# Reading an interface: a minibinder against a Mut7-C RNAse domain

## How the starting design sits

The target is a bacterial Mut7-C RNAse domain-containing protein, and the binder is a 92-residue minibinder built from helices.

Target sequence: MKKPKFVIDQMCGRLAKWLRLMGYDAAYFRKIEDVELVNIARRENRVILTRDTGLIKRSPIANGSVKVLLVDSEKLDKQLKQLVKYFNLKCNNDLKRCVECNSELEKISKSEAKDKVPLYVYETQKILSRCTSCGRHYWRGTHWENIRSKFEEICYK
Starting design: QEEELSEEFQEMLESLMRRALRSGNFDEVYRLIPTLDAEMLPDFLNFAKRIFKEERDDDDDFLDQFFRQQFLDELEKQVKYLEKKRRRKRRQ

Every structure here, and every verdict on binding, comes from a structure-prediction model's view of the interface; nothing is measured in the lab.

In the modelled complex, the binder's long helix 4 covers most of the contact area. Near its start, Phe62, Leu63 and Phe66 lie against target residues that include Lys17, Trp18, Leu21, Trp144 and Ile147. Further along, Asp73 meets the target's His143, and Glu74, Lys77, Gln78 and Tyr81 follow the stretch from Leu119 to Val121. A second region, made of the loop at Gly24 and Asn25 and the start of helix 2, sits over the target's Arg136 and His137.

The template is the best design so far, and each candidate is the template plus one or more replacements. A candidate predicted to be better becomes the new template.

## Along helix 4

If it isn't too much trouble, could you say whether Leu63 to Val, Asp73 to Glu and Glu74 to Lys, made together, are likely to hurt the interaction with the target? Yes, they likely hurt it badly, so the template stays as it is. In the template, Leu63 packs against the target's Lys17, Trp18 and Leu21, Asp73 hydrogen-bonds to His143, and Glu74 rests on Val121. For the candidate, the model settles on no reliable arrangement, so the new contacts can't be read. Valine is smaller than leucine and may fill its site less well, but the three replacements can't be separated.

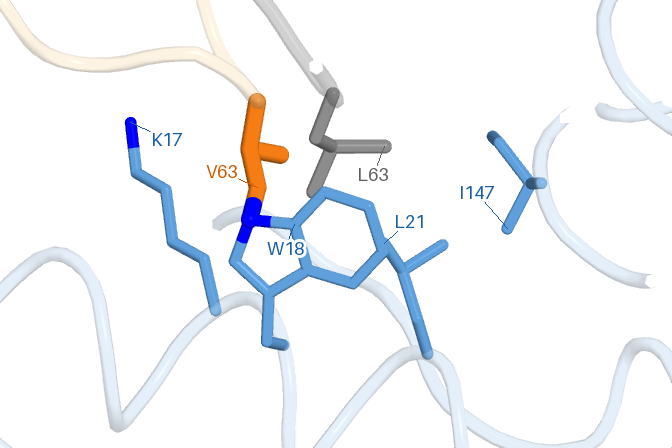
Leu63 to Val, with the old side chain in gray, the new one in orange and the target's Lys17, Trp18, Leu21 and Ile147 in blue. Only one of the repeated predictions is pictured each time, with dashes for its possible hydrogen bonds; the discussion ignores those that don't recur across predictions.

Does the candidate with Glu74 to Asn, Lys77 to His and Gln78 to Asp enhance binding of the binder to the target? Yes, it is predicted to enhance binding, and it becomes the template. Asn74 keeps the contact with the target's Val121 and adds Pro118, while His77 still packs on Tyr120. The side chain of residue 78 already hydrogen-bonds to the backbone of Leu119; as Asp it also reaches the backbone of Tyr120 and packs on Pro118 and Leu119. Elsewhere, Phe67 loses Val99 and Asp64 comes close to Glu100, a like charge. The added polar contacts at 78 plausibly help, though the trio shares the credit.

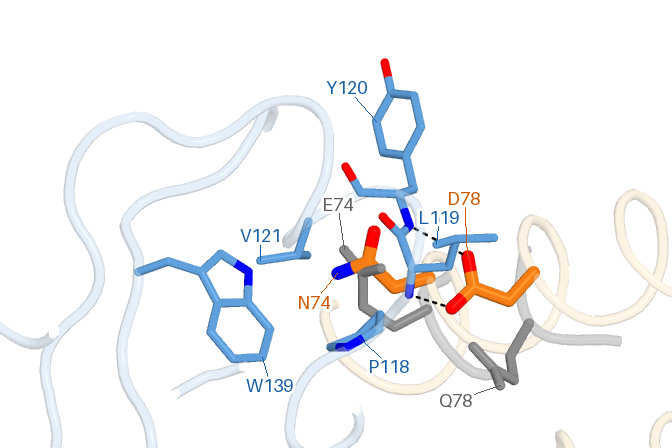
Gln78 to Asp and Glu74 to Asn, near the target's Pro118, Leu119, Tyr120, Val121 and Trp139.

## The loop at Arg136 and the start of helix 2

Predict the outcome of Gly24 to Ile with Leu72 to Ile on complex formation with the target. Complex formation is predicted to be favoured, and the pair is carried forward. Residue 24 lies in the loop before helix 2, where its backbone hydrogen-bonds to the target's Arg136. That bond survives, and the new Ile side chain also packs on Glu100. Residue 72, on helix 4, has no steady target contact before or after. Phe67 regains Val99, while Asp61 loses its hydrogen bond to Trp18. The likeliest reason is that isoleucine offers a surface where glycine has no side chain, but the pair is untested apart.

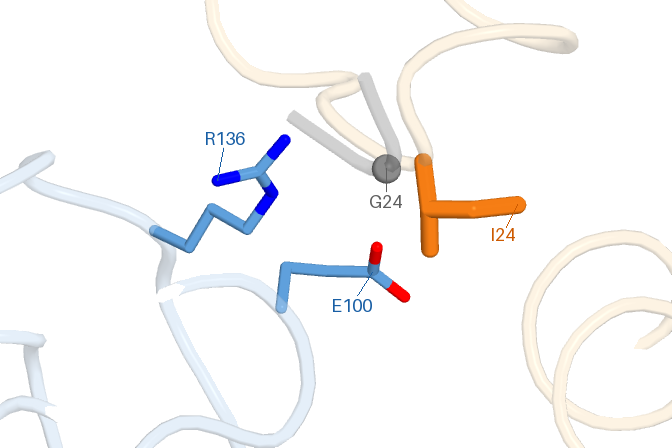
Gly24 to Ile, near the target's Glu100 and Arg136.

Were the binder to carry Asp27 to Thr, how would it fare against the target relative to the template? Likely better, so Thr27 joins the template. At the start of helix 2, Asp27 hydrogen-bonds to the target's His137; Thr27 gives that up and packs on Lys116. Nearby, Arg31 gains a backbone-to-backbone hydrogen bond with Asp115, and Pro34 packs on Asp115 too. On helix 4, Phe66 gains Asn146, while Phe62 loses Ile147 and Gln70 loses a bond to the backbone of Arg140. Charge alone would not suggest this result, since an acid beside a lysine looks favourable. The smaller, uncharged side chain may simply let the neighbouring residues fit better.

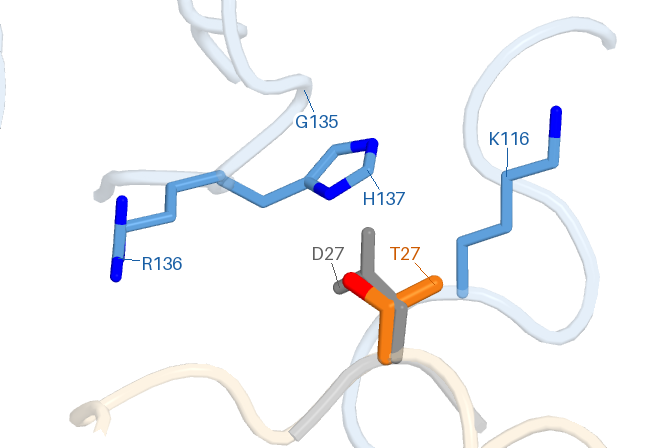
Asp27 to Thr, near the target's Lys116, Gly135, Arg136 and His137.

If it isn't too much trouble, could you say whether Asn25 to His, Pro34 to Ser and Gln70 to Ser, as a set, are likely to hurt the interaction with the target? No, they should actually help, by the model's prediction, and the set is kept. In the loop, His25 still packs on the target's Arg136, and its side chain now hydrogen-bonds to the backbone of Cys134. Ser34 on helix 2 stays against Asp115, as Pro34 did. On helix 4, Ser70 drops the contacts Gln70 made with Trp139 and His143. The new bond from His25 is a plausible source of the gain, but no candidate tests it alone.

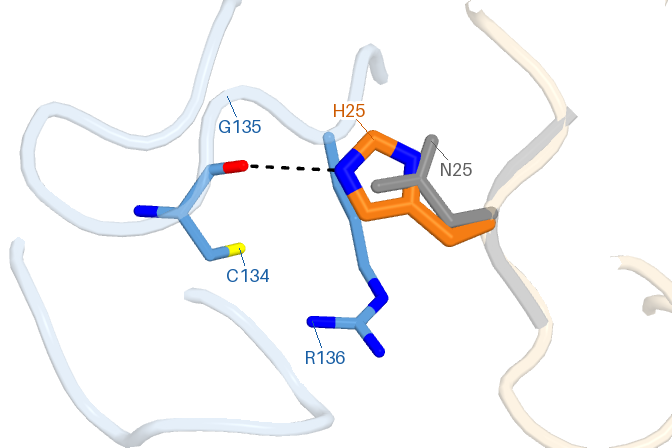
Asn25 to His, near the target's Cys134, Gly135 and Arg136.

## Helix 4, from Trp18 to His143

Does Phe62 to Glu enhance binding of the binder to the target? No, binding is predicted to be about unaltered, and the template keeps Phe62. This residue, near the start of helix 4, packs on the target's Trp18, Asn146 and Ile147. Glu62 loses all three and forms a salt bridge with Lys150 instead. The likely reading is a trade, with a charge pair making up for lost aromatic packing.

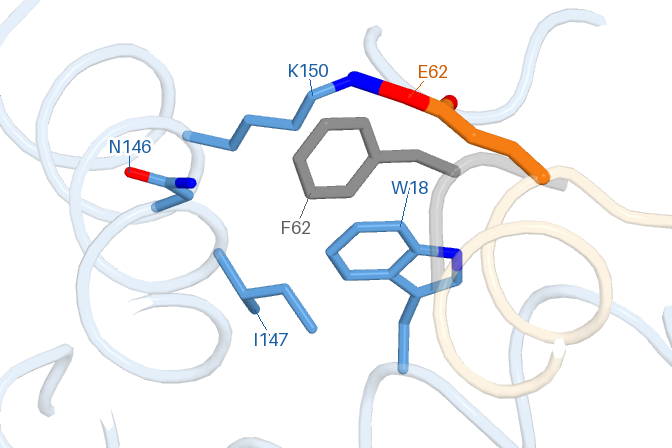
Phe62 to Glu, near the target's Trp18, Asn146, Ile147 and Lys150.

Predict the outcome of Leu63 to Met, Asp64 to Leu and Asp78 to Glu on complex formation with the target. Complex formation is predicted to be strongly disfavoured, and the template is unchanged. It has Leu63 on the target's Lys17, Trp18 and Leu21, Asp64 in a salt bridge with Lys17, and Asp78 bonded to the backbone of Leu119 and Tyr120. The candidate yields no dependable pose, so what replaces these contacts is unknown. Leucine at 64 can't pair with a lysine, which may contribute, but the share of each replacement stays open.

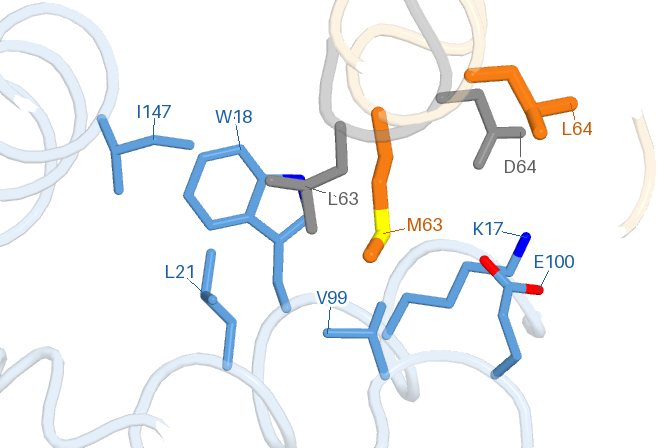
Leu63 to Met and Asp64 to Leu, with the variant laid onto the earlier design's pose, near the target's Lys17, Trp18, Leu21, Val99, Glu100 and Ile147.

Were the binder to carry Asp73 to Ser, how would it fare against the target relative to the template? Likely on par, so the template stays. Asp73 now only grazes the target's His143, and Ser73 has no steady contact at all. Further along helix 4, Tyr81 picks up Tyr120 and Lys85 forms a salt bridge with Glu123. With so little contact at 73 to lose, a neutral result is unsurprising.

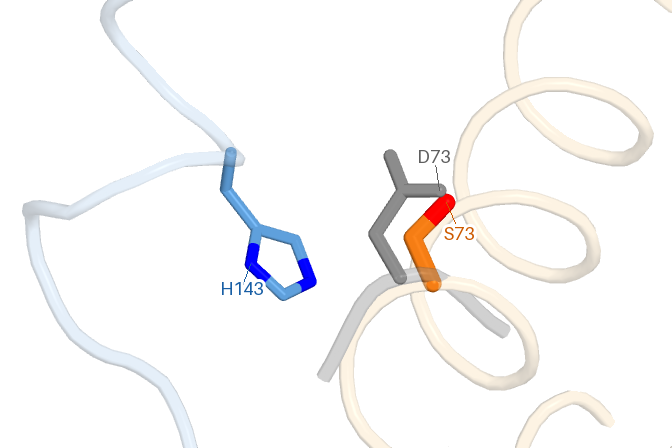
Asp73 to Ser, near the target's His143.

If it isn't too much trouble, could you say whether Leu63 to Glu with Asp64 to Ser is likely to hurt the interaction with the target? Yes, the pair likely hurts it badly, and it is not adopted. The template's Leu63 packs on Lys17, Trp18 and Leu21, next to the salt bridge from Asp64 to Lys17. No trustworthy pose emerges for the candidate. A charged side chain is a poor match for the Trp18 and Leu21 surface, and serine can't replace the lost salt bridge; either could matter.

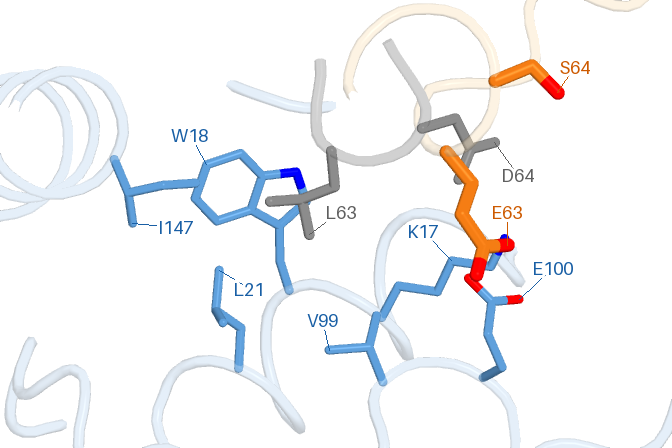
Leu63 to Glu and Asp64 to Ser, with the variant laid onto the earlier design's pose, near the target's Lys17, Trp18, Leu21, Val99, Glu100 and Ile147.

## Helix 3 and the turn into helix 4

Does Lys49 to Arg enhance binding of the binder to the target? No, binding is predicted to stay about the same, and the template is kept. Residue 49 is on helix 3 and has no steady target contact as either lysine or arginine. The replacement also keeps the positive charge, so little should change.

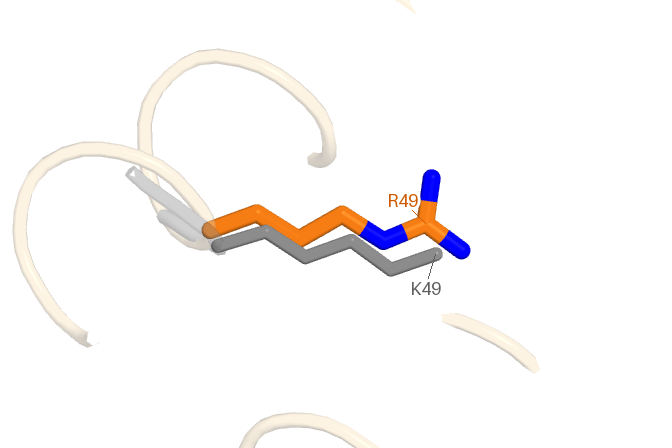
Lys49 to Arg, with no target residue close enough to be drawn.

Predict the outcome of Phe62 to Arg with Leu63 to Phe on complex formation with the target. Complex formation is predicted to be strongly disfavoured, and the template stands. There, Phe62 packs on Trp18, Asn146 and Ile147, and Leu63 on Lys17, Trp18 and Leu21. In the candidate the binder takes up a different pose: Phe63 keeps Trp18 but otherwise meets a new set that includes Leu76, Leu80, Phe151 and Ile154, while Arg62 makes only slight contact with the target's Asp77. Phenylalanine is bulkier than leucine and may not fit the original site, though the pair can't be split.

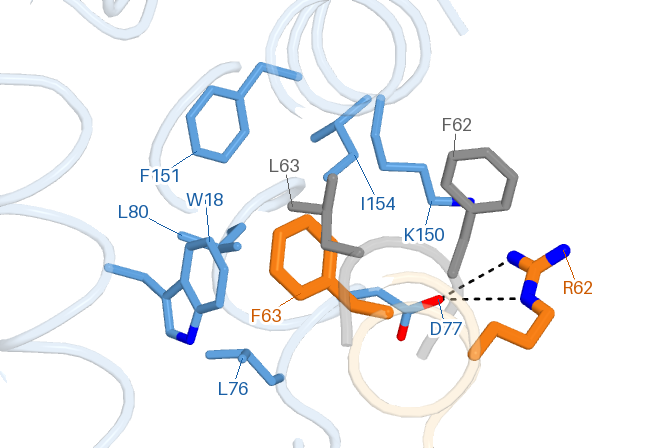
Leu63 to Phe and Phe62 to Arg, with the old binder laid onto the new pose, near the target's Trp18, Leu76, Asp77, Leu80, Lys150, Phe151 and Ile154.

Were the binder to carry Asp60 to His, Leu63 to Asn and Tyr81 to Leu, how would it fare against the target relative to the template? Likely far worse, so none of the three is kept. Asp60, in the loop before helix 4, has only a faint contact with the target's Arg14. Leu63 has its usual partners, and Tyr81 packs on Leu119 and Glu123 and hydrogen-bonds to Glu123. The candidate's pose is too uncertain to interpret. Polar asparagine suits the Trp18 and Leu21 surface poorly, and leucine can't make the tyrosine's hydrogen bond, but the blame can't be divided.

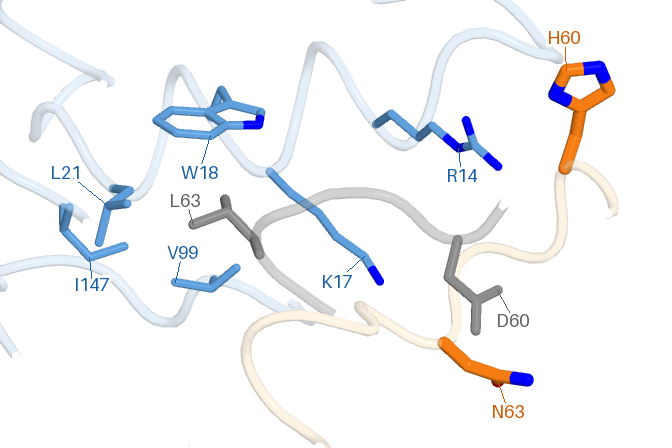
Leu63 to Asn and Asp60 to His, with the variant laid onto the earlier design's pose, near the target's Arg14, Lys17, Trp18, Leu21, Val99 and Ile147.

## Helices 1 and 2 beside Lys116

If it isn't too much trouble, could you say whether Ser23 to Ala with Arg31 to Met is likely to hurt the interaction with the target? Yes, the pair likely hurts it, and the template is retained. Residue 23, at the end of helix 1, holds the target's Arg136 through its backbone, and residue 31 on helix 2 holds Asp115 the same way; both bonds persist. Met31 even packs on Lys116, where Arg31 had placed a like charge. The contacts therefore don't explain the decline.

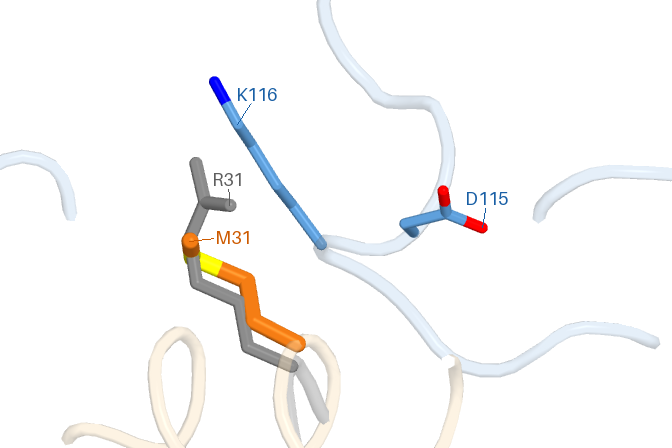
Arg31 to Met, near the target's Asp115 and Lys116.

## Across both contact regions

Does the candidate with Met12 to Phe, Asp64 to Glu and Asn74 to Asp enhance binding of the binder to the target? No, it is predicted to reduce binding, and the template holds. Residue 12 on helix 1 has no steady target contact in either form. Glu64 keeps the salt bridge with the target's Lys17 and is no longer close to Glu100. Asp74 keeps Pro118, adds Tyr120, and hydrogen-bonds to Tyr120 and His143. On paper these contacts look richer, so they leave the result unexplained.

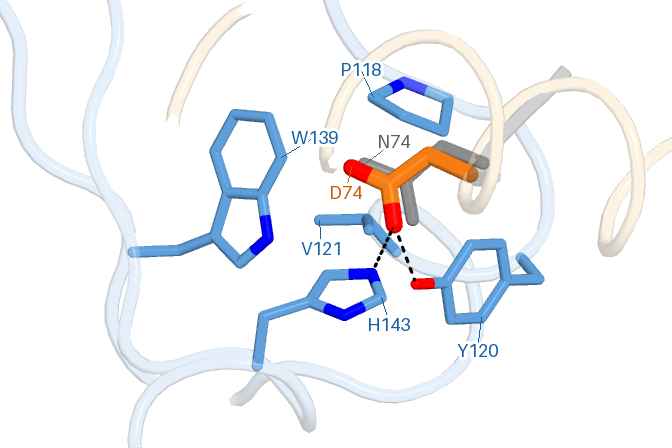
Asn74 to Asp, near the target's Pro118, Tyr120, Val121, Trp139 and His143.

Predict the outcome of Thr27 to His, Phe67 to Tyr and His77 to Tyr on complex formation with the target. Complex formation is predicted to be disfavoured, and the template remains. Thr27 packs on the target's Lys116 and His137 and hydrogen-bonds to His137; His27 keeps only Lys116. Phe67 packs on Val99 and Tyr138, whereas Tyr67 makes only light contacts there and with Leu21 and Trp144. Tyr77 still packs on Tyr120, but His25 loses its bond to the backbone of Cys134. The lost contacts around helix 2 and the loop fit the decline, without showing which replacement causes it.

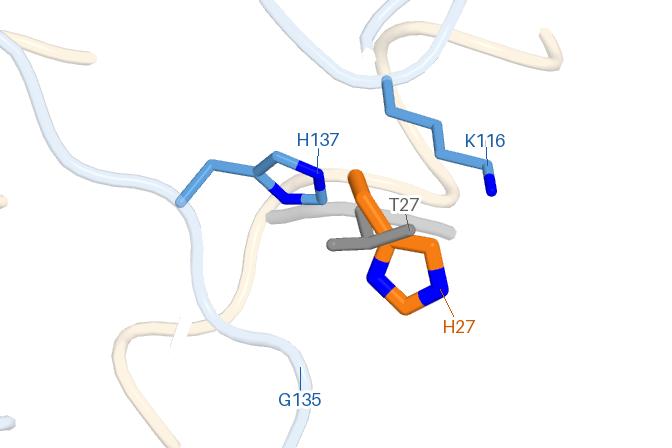
Thr27 to His, near the target's Lys116, Gly135 and His137.

## The finished complex

The overall best is the template as it stands after the set with His25, Ser34 and Ser70. It is predicted to bind far better than the starting design, from which it differs by Ile24, His25, Thr27, Ser34, Ser70, Ile72, Asn74, His77 and Asp78.

Final design: QEEELSEEFQEMLESLMRRALRSIHFTEVYRLISTLDAEMLPDFLNFAKRIFKEERDDDDDFLDQFFRQSFIDNLEHDVKYLEKKRRRKRRQ

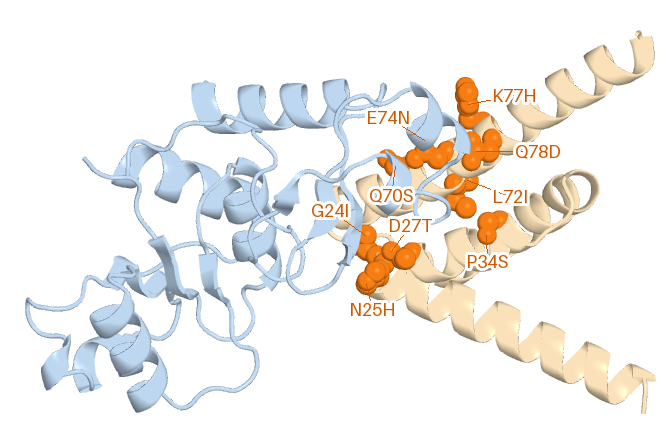
The whole final complex, with the target in pale blue, the binder in pale orange and the side chains that differ from the start as orange spheres.

## What this target wants from a binder

The predictions favor leucine at binder position 63, against the target's Lys17, Trp18 and Leu21. Valine, methionine, glutamate, phenylalanine and asparagine all appear there in far weaker candidates, though always alongside other replacements. Next to it, an acid at 64 can pair with Lys17; candidates without one do badly, but each also changes Leu63. Position 62 is more forgiving: tested alone, phenylalanine and glutamate come out about equal.

Along the Pro118 to Tyr120 stretch, the favored set is Asn74, His77 and Asp78, with the Asp78 side chain bonding to the target's backbone. Tyr81 adds contacts with Leu119 and Glu123. At the other region, Ile24 offers a surface to Glu100, and His25 can bond to the backbone of Cys134. Threonine at 27 is the clearest lesson here, since it is predicted to beat aspartate on its own; histidine there appears only in a weaker mixed candidate.

What to avoid, then, is disturbing Leu63, or assuming that more contacts mean tighter binding: the candidate with Asp74 gains hydrogen bonds and is still predicted to be worse. Positions with little or no contact, such as 49 and 73, offer little to gain from the single changes tried.